Student: What is the target, and where is its site?

Tutor: It is 30S ribosomal protein S25e from Thermoprotei, and the site spans helices, strands and neighbouring loops. Every structure and binding outcome here is computed, not measured.

Student: The target sequence is: MVRNKPGKKESSGASRVSIASQIDLTLELIKRFERDLKRGAFNILTPYTLAQAYNIRISVAKKLLREAANRKLLVLYSGGRTPIYIKA

The starting minibinder is: SILDELRALRRLVKRYRHPVRSIFVSLLNQLEGRADMARRERDRRNKREALREIEDILSFIDRKAPRKMRDVKRRARRIIRRVRRLMNQ

Folding the sequences together gives this model.
């Protein structure tokens, strides 16, 4: 989750994903996640981990994880209701 | 408490030198935060969902832990039973 700091002039987007990215999977969100993965920000991922990190819906986090796995950035380590992914 | 049990399980896992160690420790660290949130949660549906997530991750640990890590598997199963009891209240 990214939040605005106190005392800063409120403008959208400076420390958070767009509203569109919060409710659906966007190219912007995918590109940000790719950068964060390459930077080593994440080890082991569940949808909860990602939803909290980006302040996005669980459904969006699940879509992001599936897309990253399709792009071979992640490997599905355990399937089911709470899927677990690791870096490829 | 569930939180105390997760911490004890994490300590057990840390005693091993095995490739799954880092994966399990990372997952248990995440579950400790989730258990703390579940304890504080007033909405019964949200609490149940958090507990279900804890159960799912512990089931994964039980399934993936090698047979030589019998104490880890036994502890995970015990916590799962406690979590299921809490969800069925």
């Amino acid at each position: 989750m990214v939040r605005n700091k106190p005392g800063k002039k409120e403008s959208s987007g400076a420390s958070r994903v767009s509203i569109a990215s919060q409710i659906d999977l966007t190219l912007e969100l995918i590109k940000r996640f790719e950068r964060d993965l390459k930077r080593g920000a994440f080890n082991i991922l569940t949808p909860y981990t990602l939803a909290q990190a980006y302040n996005i819906r669980i459904s969006v986090a699940k879509k992001l994880l599936r897309e990253a796995a399709n792009r071979k950035l992640l490997v599905l380590y355990s399937g089911g209701r709470t899927p677990i992914y690791i870096k490829a | 408490s569930i939180l105390d049990e997760l911490r004890a399980l994490r300590r057990l896992v840390k005693r091993y030198r095995h490739p799954v160690r880092s994966i399990f420790v990372s997952l248990l660290n995440q579950l400790e935060g989730r258990a703390d949130m579940a304890r504080r949660e007033r909405d019964r549906r949200n609490k149940r969902e958090a507990l279900r997530e804890i159960e799912d991750i512990l089931s994964f640990i039980d399934r993936k832990a090698p047979r030589k890590m019998r104490d880890v598997k036994r502890r995970a199963r015990r916590i799962i039973r406690r979590v299921r009891r809490l969800m069925n209240q």

The start has no reliable placement on the target, so its Ser26, in helix 2, has no contacts to read. Does Ser26→Glu hurt binding?

Tutor: No, it is predicted to help, and this mutant becomes the running best. Glu26 rests against target Asn43 and Ile44, perhaps because the longer side chain can reach that loop.

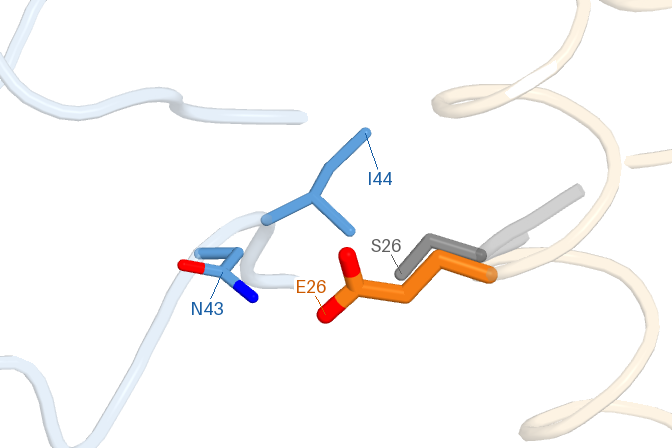
Ser26→Glu beside target Asn43 and Ile44, with the old side chain gray, the new one orange and target residues blue. Only one of the repeated predictions is pictured each time, with dashes for its possible hydrogen bonds; the discussion ignores those that don't recur across predictions.

Student: Binder Asp56, in helix 3, forms a salt bridge with target Arg81 and a hydrogen bond to Thr82. Does Asp56→Thr make a better or a worse binder?

Tutor: A far worse one in the prediction, with no dependable pose. Threonine is neutral, so it probably suffers from losing the charge pair.

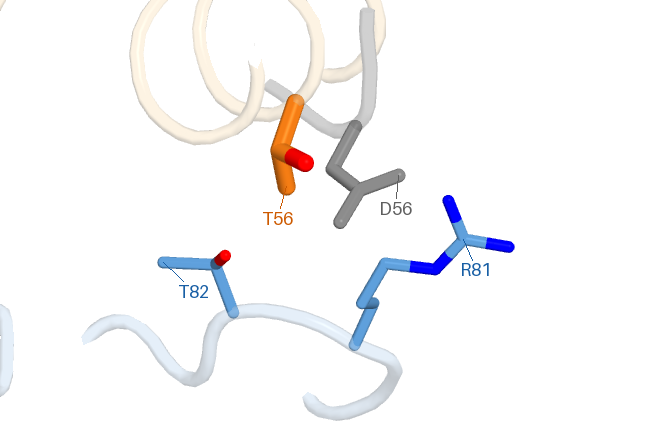
Asp56→Thr beside target Arg81 and Thr82.

Student: Binder Glu53, also in helix 3, lies against target Tyr48. Would Glu53→Ile outcompete the running best?

Tutor: No, it is expected to lose badly. The placement becomes uncertain; a branched, wholly nonpolar side chain may fit this partly polar spot poorly.

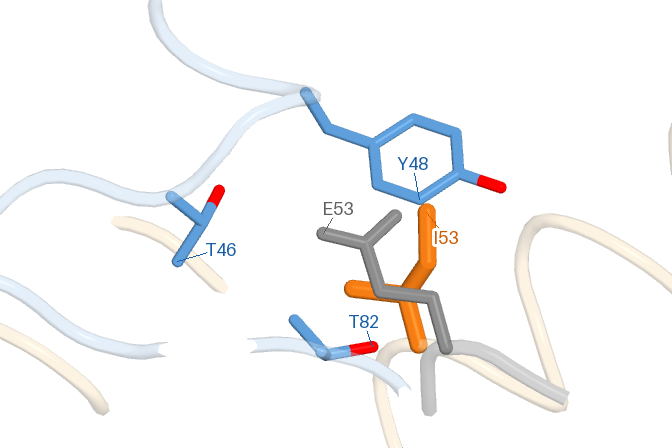
Glu53→Ile with target Thr46, Tyr48 and Thr82.

Student: Glu53→Met/Phe60→Tyr alters that Tyr48 contact and a helix 3 ring touching target Tyr77, Ser78 and Ile84. Does the binder become less sticky?

Tutor: Yes, it is predicted to be much less sticky. No clear pose remains, and the effects of the two changes cannot be separated.

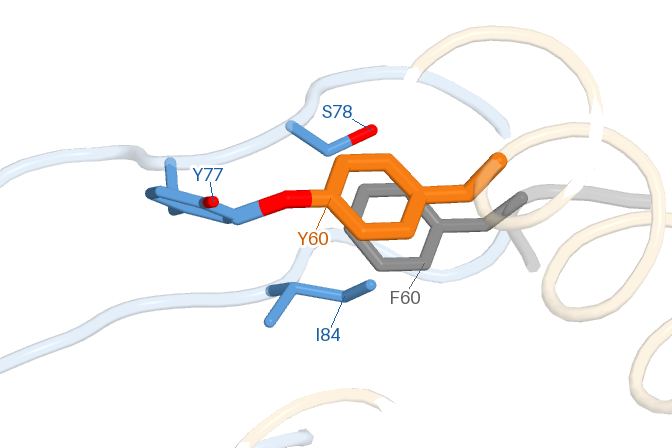
Phe60→Tyr with target Tyr77, Ser78 and Ile84.

Student: What's the verdict on Asp56→Arg, replacing the binder's partner for target Arg81 and Thr82?

Tutor: Unfavourable, with far weaker predicted binding and no settled placement. A positive charge facing Arg81 probably turns attraction into repulsion.

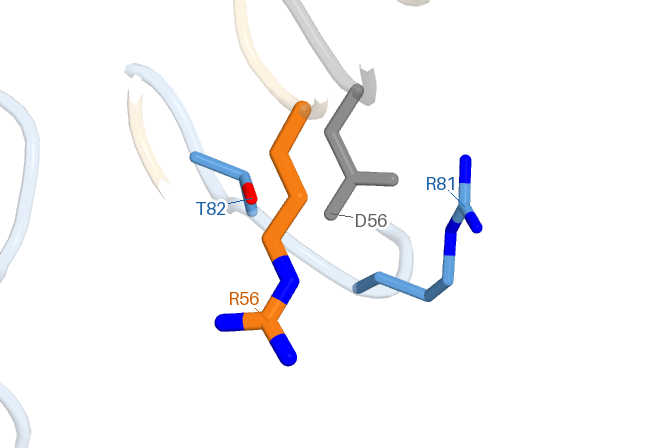
Asp56→Arg beside target Arg81 and Thr82.

Student: In helix 3, Glu49 touches target Tyr48, Ile57 meets target Thr82 and Ile84, and Phe60 covers target Tyr77, Ser78 and Ile84. Does Glu49→Asp/Ile57→Arg/Phe60→Pro hurt binding?

Tutor: Yes, it hurts predicted binding, and the pose is unresolved. Proline may disrupt the helix, and arginine puts a charge where a nonpolar contact sat, but neither is tested alone.

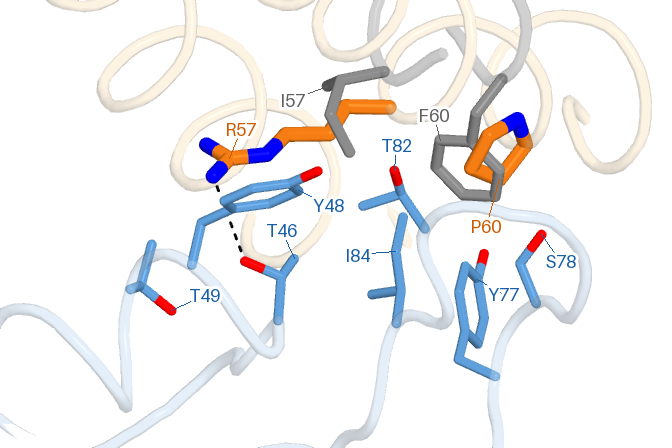
Phe60→Pro and Ile57→Arg with target residues including Tyr77, Ser78, Thr82 and Ile84.

Student: Does Glu49→Gln alone, at that Tyr48 contact, make the binder better or worse?

Tutor: Neither; it is predicted to stay comparable, and Glu49 remains. Gln49 makes no lasting contact with the target, suggesting that this contact matters little.

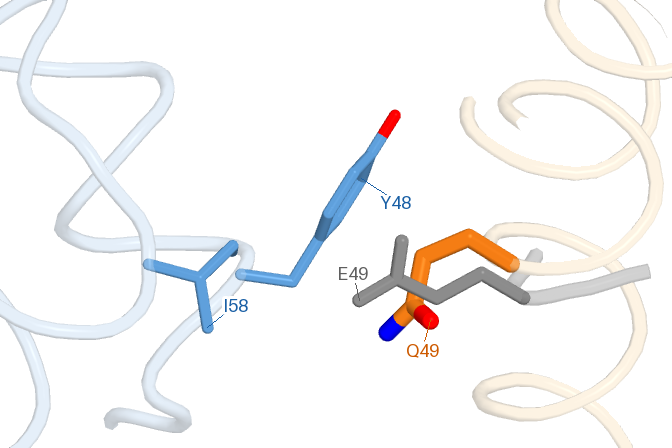
Glu49→Gln with target Tyr48 and Ile58.

Student: Binder Glu26 touches target Asn43 and Ile44, loop residue Arg42 has no steady partner, and Glu53 meets target Tyr48. Would Glu26→Ser/Arg42→Pro/Glu53→Asp outcompete the running best?

Tutor: No, it is expected to lose heavily, with no trustworthy pose. Undoing the helpful change at 26 is a plausible cause, though the other two may contribute.

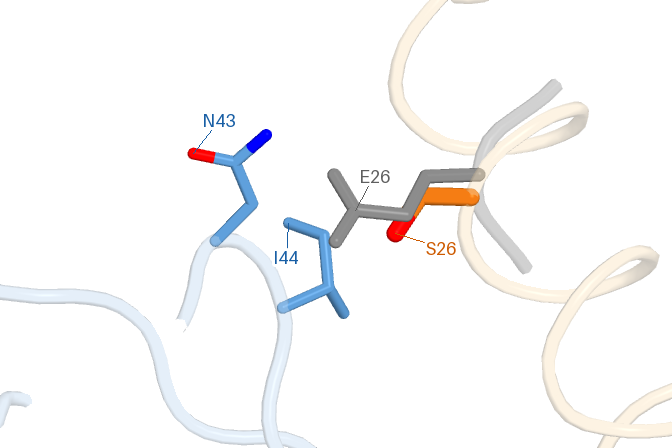
Glu26→Ser beside target Asn43 and Ile44.

Student: Binder Arg34, in helix 2, leans on target Tyr48. With Arg34→Tyr, does the binder become less sticky?

Tutor: Yes, far less sticky as modelled. There is no reliable pose to inspect, but a rigid ring may not fit where flexible arginine does.

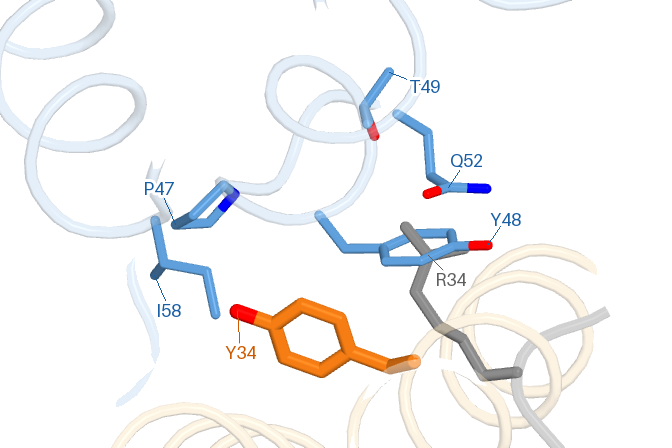
Arg34→Tyr with target residues including Tyr48, Thr49 and Gln52.

Student: What's the verdict on Arg34→Ile/Glu53→His, where both old residues touch target Tyr48?

Tutor: Favourable: predicted binding improves greatly, and this is the new running best. Both new residues contact Tyr48, His53 also reaches target Thr46, and binder Glu49 picks up target Ile58. Hydrogen bonds from binder Gln30 to target Thr49 and from binder Arg63 to target Ser78 disappear, as does Asp56's packing against target Arg81. A compact nonpolar side chain and a polar ring may suit the surface around Tyr48, but the credit belongs to the pair.

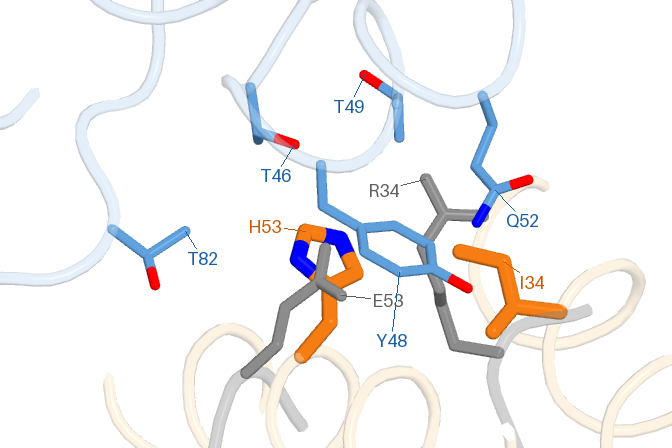
Glu53→His and Arg34→Ile with target Thr46, Tyr48, Thr49, Gln52 and Thr82.

Student: Binder Glu32 in helix 2 and Asp43 in a loop make no consistent contact, while Phe60 lies on target Tyr77, Ser78 and Ile84. Does Glu32→Ile/Asp43→Asn/Phe60→Ala hurt binding?

Tutor: No, it is predicted to help, and all three changes carry forward. Ala60 only grazes Ser78 and Ile84, and the other two still lack steady partners. However, binder Leu27 now meets Ile84, Arg63 regains its bond to Ser78, and Lys64 hydrogen-bonds to the Tyr77 backbone. Removing the ring may let these neighbours settle closer, though that change is not isolated.

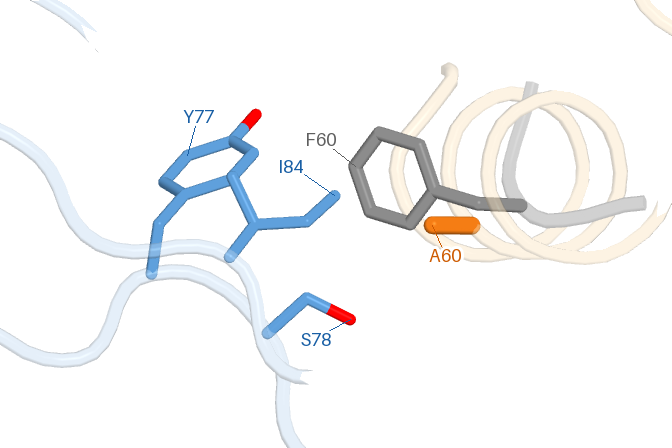
Phe60→Ala with target Tyr77, Ser78 and Ile84.

Student: In helix 3, Glu49 brushes target Tyr48 and Ile58, Ala50 brushes Tyr48, and Lys64 makes that backbone bond while lying along Tyr77 and Ser78. Is Glu49→Tyr/Ala50→Leu/Lys64→Met a better or a worse binder?

Tutor: A worse one, by prediction. Tyr49 contacts target Met1, Tyr48 and Ile58, and Leu50 contacts Tyr48; binder Asn46 and His53 also gain target Met1 and Thr82 respectively. Met64 keeps the packing, but its side chain cannot donate the hydrogen bond, a loss that may outweigh those gains.

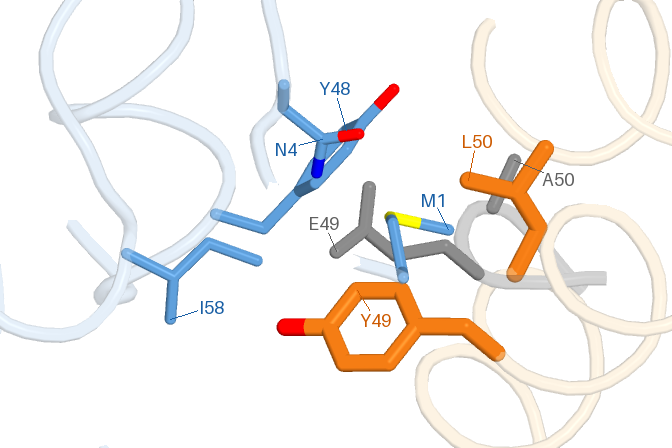
Glu49→Tyr and Ala50→Leu with target Met1, Asn4, Tyr48 and Ile58.

Student: Leu27 in helix 2 sits against target Ile44 and Ile84, Glu55 in helix 3 skims target Arg81, and Lys64 engages target Tyr77 and Ser78. Would Leu27→Tyr/Glu55→Gln/Lys64→Arg outcompete the running best?

Tutor: No, it is expected to lose by a wide margin. Tyr27 adds contact with Tyr77, Gln55 still skims Arg81, and Arg64 adds a second hydrogen bond to Tyr77 while leaving Ser78. These contacts do not explain so large a drop, though tyrosine may crowd the two isoleucines.

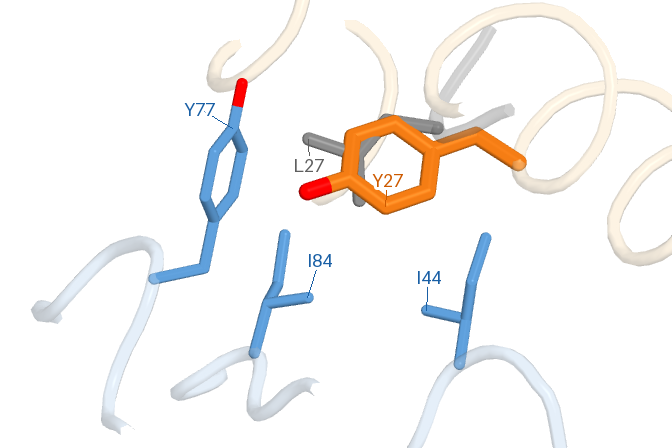
Leu27→Tyr with target Ile44, Tyr77 and Ile84.

Student: In helix 2, Glu26 rests on target Ile44 and Gln30 hydrogen-bonds to that residue's backbone. With Glu26→Ala/Gln30→Gly, does the binder become less sticky?

Tutor: Yes, less sticky in the prediction. Ala26 hardly reaches Ile44, and Gly30 has no stable contact. Trimming both probably loosens the hold on this loop, and glycine may also weaken the helix.

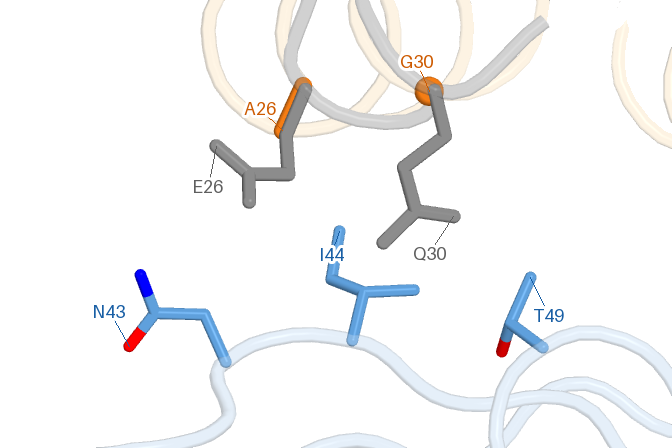
Glu26→Ala and Gln30→Gly with target Asn43, Ile44 and Thr49.

Student: Met37 in helix 2 lightly touches target Tyr48 and Gln52, and binder His53 lies against target Thr46 and Tyr48. What's the verdict on Met37→Ser/His53→Phe?

Tutor: Unfavourable, with weaker predicted binding. Ser37 loses contact, while Phe53 keeps histidine's partners and adds target Thr49 and Thr82. These threonines may prefer a polar ring, or the loss of methionine may be responsible.

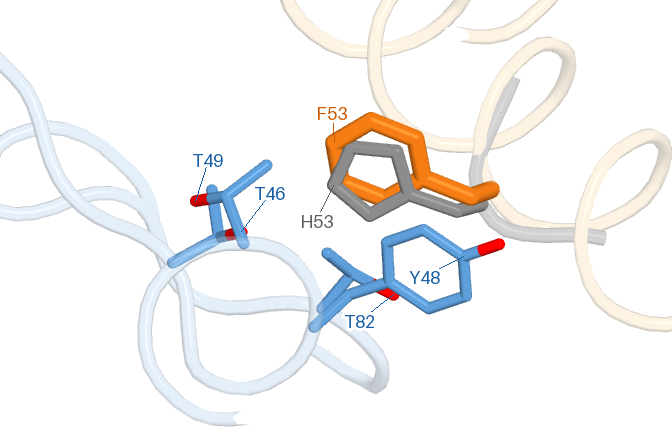
His53→Phe with target Thr46, Tyr48, Thr49 and Thr82.

Student: Binder Glu55 only just reaches target Arg81. Does Glu55→Trp hurt binding?

Tutor: No, predicted binding is essentially unchanged, so Glu55 stays. Tryptophan makes the same glancing contact, suggesting a tolerant position at the edge of the interface.

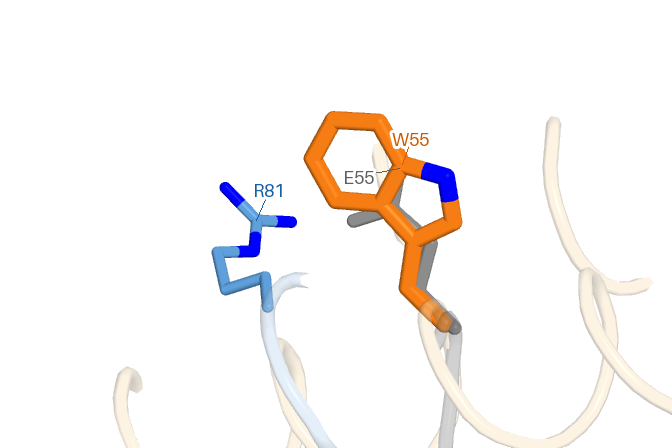
Glu55→Trp beside target Arg81.

Student: Ile23 in helix 2 contacts target Ile44 and Tyr77. Does Ile23→Thr make a better or a worse binder?

Tutor: Neither; the prediction is comparable, and Ile23 stays. Thr23 keeps Tyr77 but loses Ile44, which binder Glu26, Leu27 and Gln30 may already hold well enough.

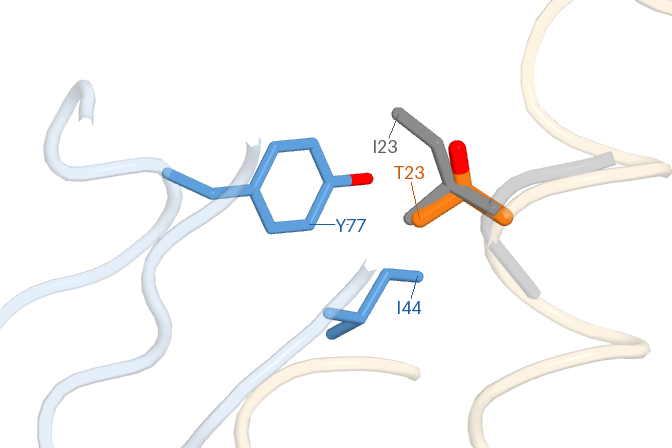
Ile23→Thr with target Ile44 and Tyr77.

Student: Binder Asp56 still pairs with target Arg81 and hydrogen-bonds to Thr82. Would Asp56→Ile outcompete the running best?

Tutor: No, it is expected to lose. Ile56 touches both residues but makes neither polar link. Around Arg81, binder Ser59 gains a hydrogen bond, Arg52 loses contact, and Arg84 brings its own positive charge close. As with threonine and arginine here, the missing carboxylate is the likely cost.

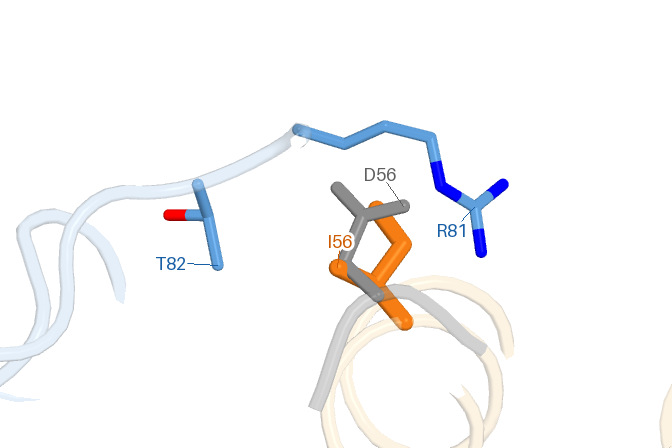
Asp56→Ile beside target Arg81 and Thr82.

Student: Which design is best overall?

Tutor: The one carrying Ser26→Glu/Glu32→Ile/Arg34→Ile/Asp43→Asn/Glu53→His/Phe60→Ala. It is predicted to bind far better than the start, with a confidently modelled interface.

Its sequence is: SILDELRALRRLVKRYRHPVRSIFVELLNQLIGIADMARRERNRRNKREALRHIEDILSAIDRKAPRKMRDVKRRARRIIRRVRRLMNQ

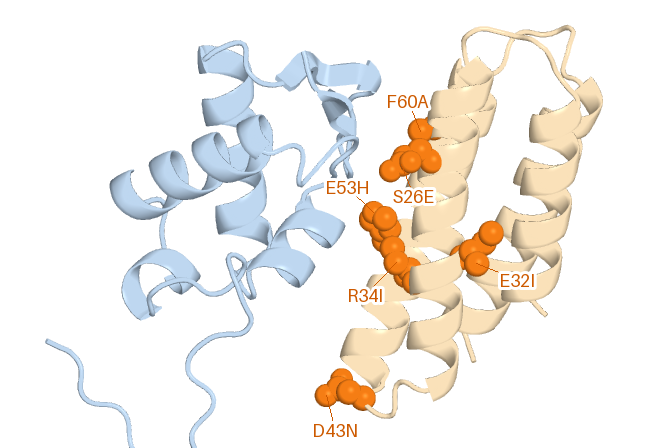
The whole final complex, with the target pale blue, the binder pale orange and side chains that differ from the start as orange spheres.

Student: What does this target want from a binder?

Tutor: The predictions favour two helices that combine modest nonpolar contacts with specific polar ones. On helix 2, that means a long side chain such as Glu26 against target Ile44, a donor such as Gln30 for Ile44's backbone, and an aliphatic Leu27 meeting target Ile44 and Ile84. Around target Tyr48, they favour nonpolar Ile34 together with the polar ring of His53.

On helix 3, they favour a negative Asp56 for target Arg81 and Thr82, and long donors, Arg63 and Lys64, for target Ser78 and the Tyr77 backbone. Nonpolar Ile57 covers target Ile84, with a small Ala60 nearby. Binder positions 23, 49 and 55 each tolerate the one change tried alone there.

They disfavour replacing Asp56, tyrosine at 34, and isoleucine at 53. Less certainly, since these come with other changes, they disfavour trimming 26 and 30, tyrosine at 27, proline within helix 3, and losing the donor at 64. Extra contact from bulkier side chains does not by itself bring better predicted binding.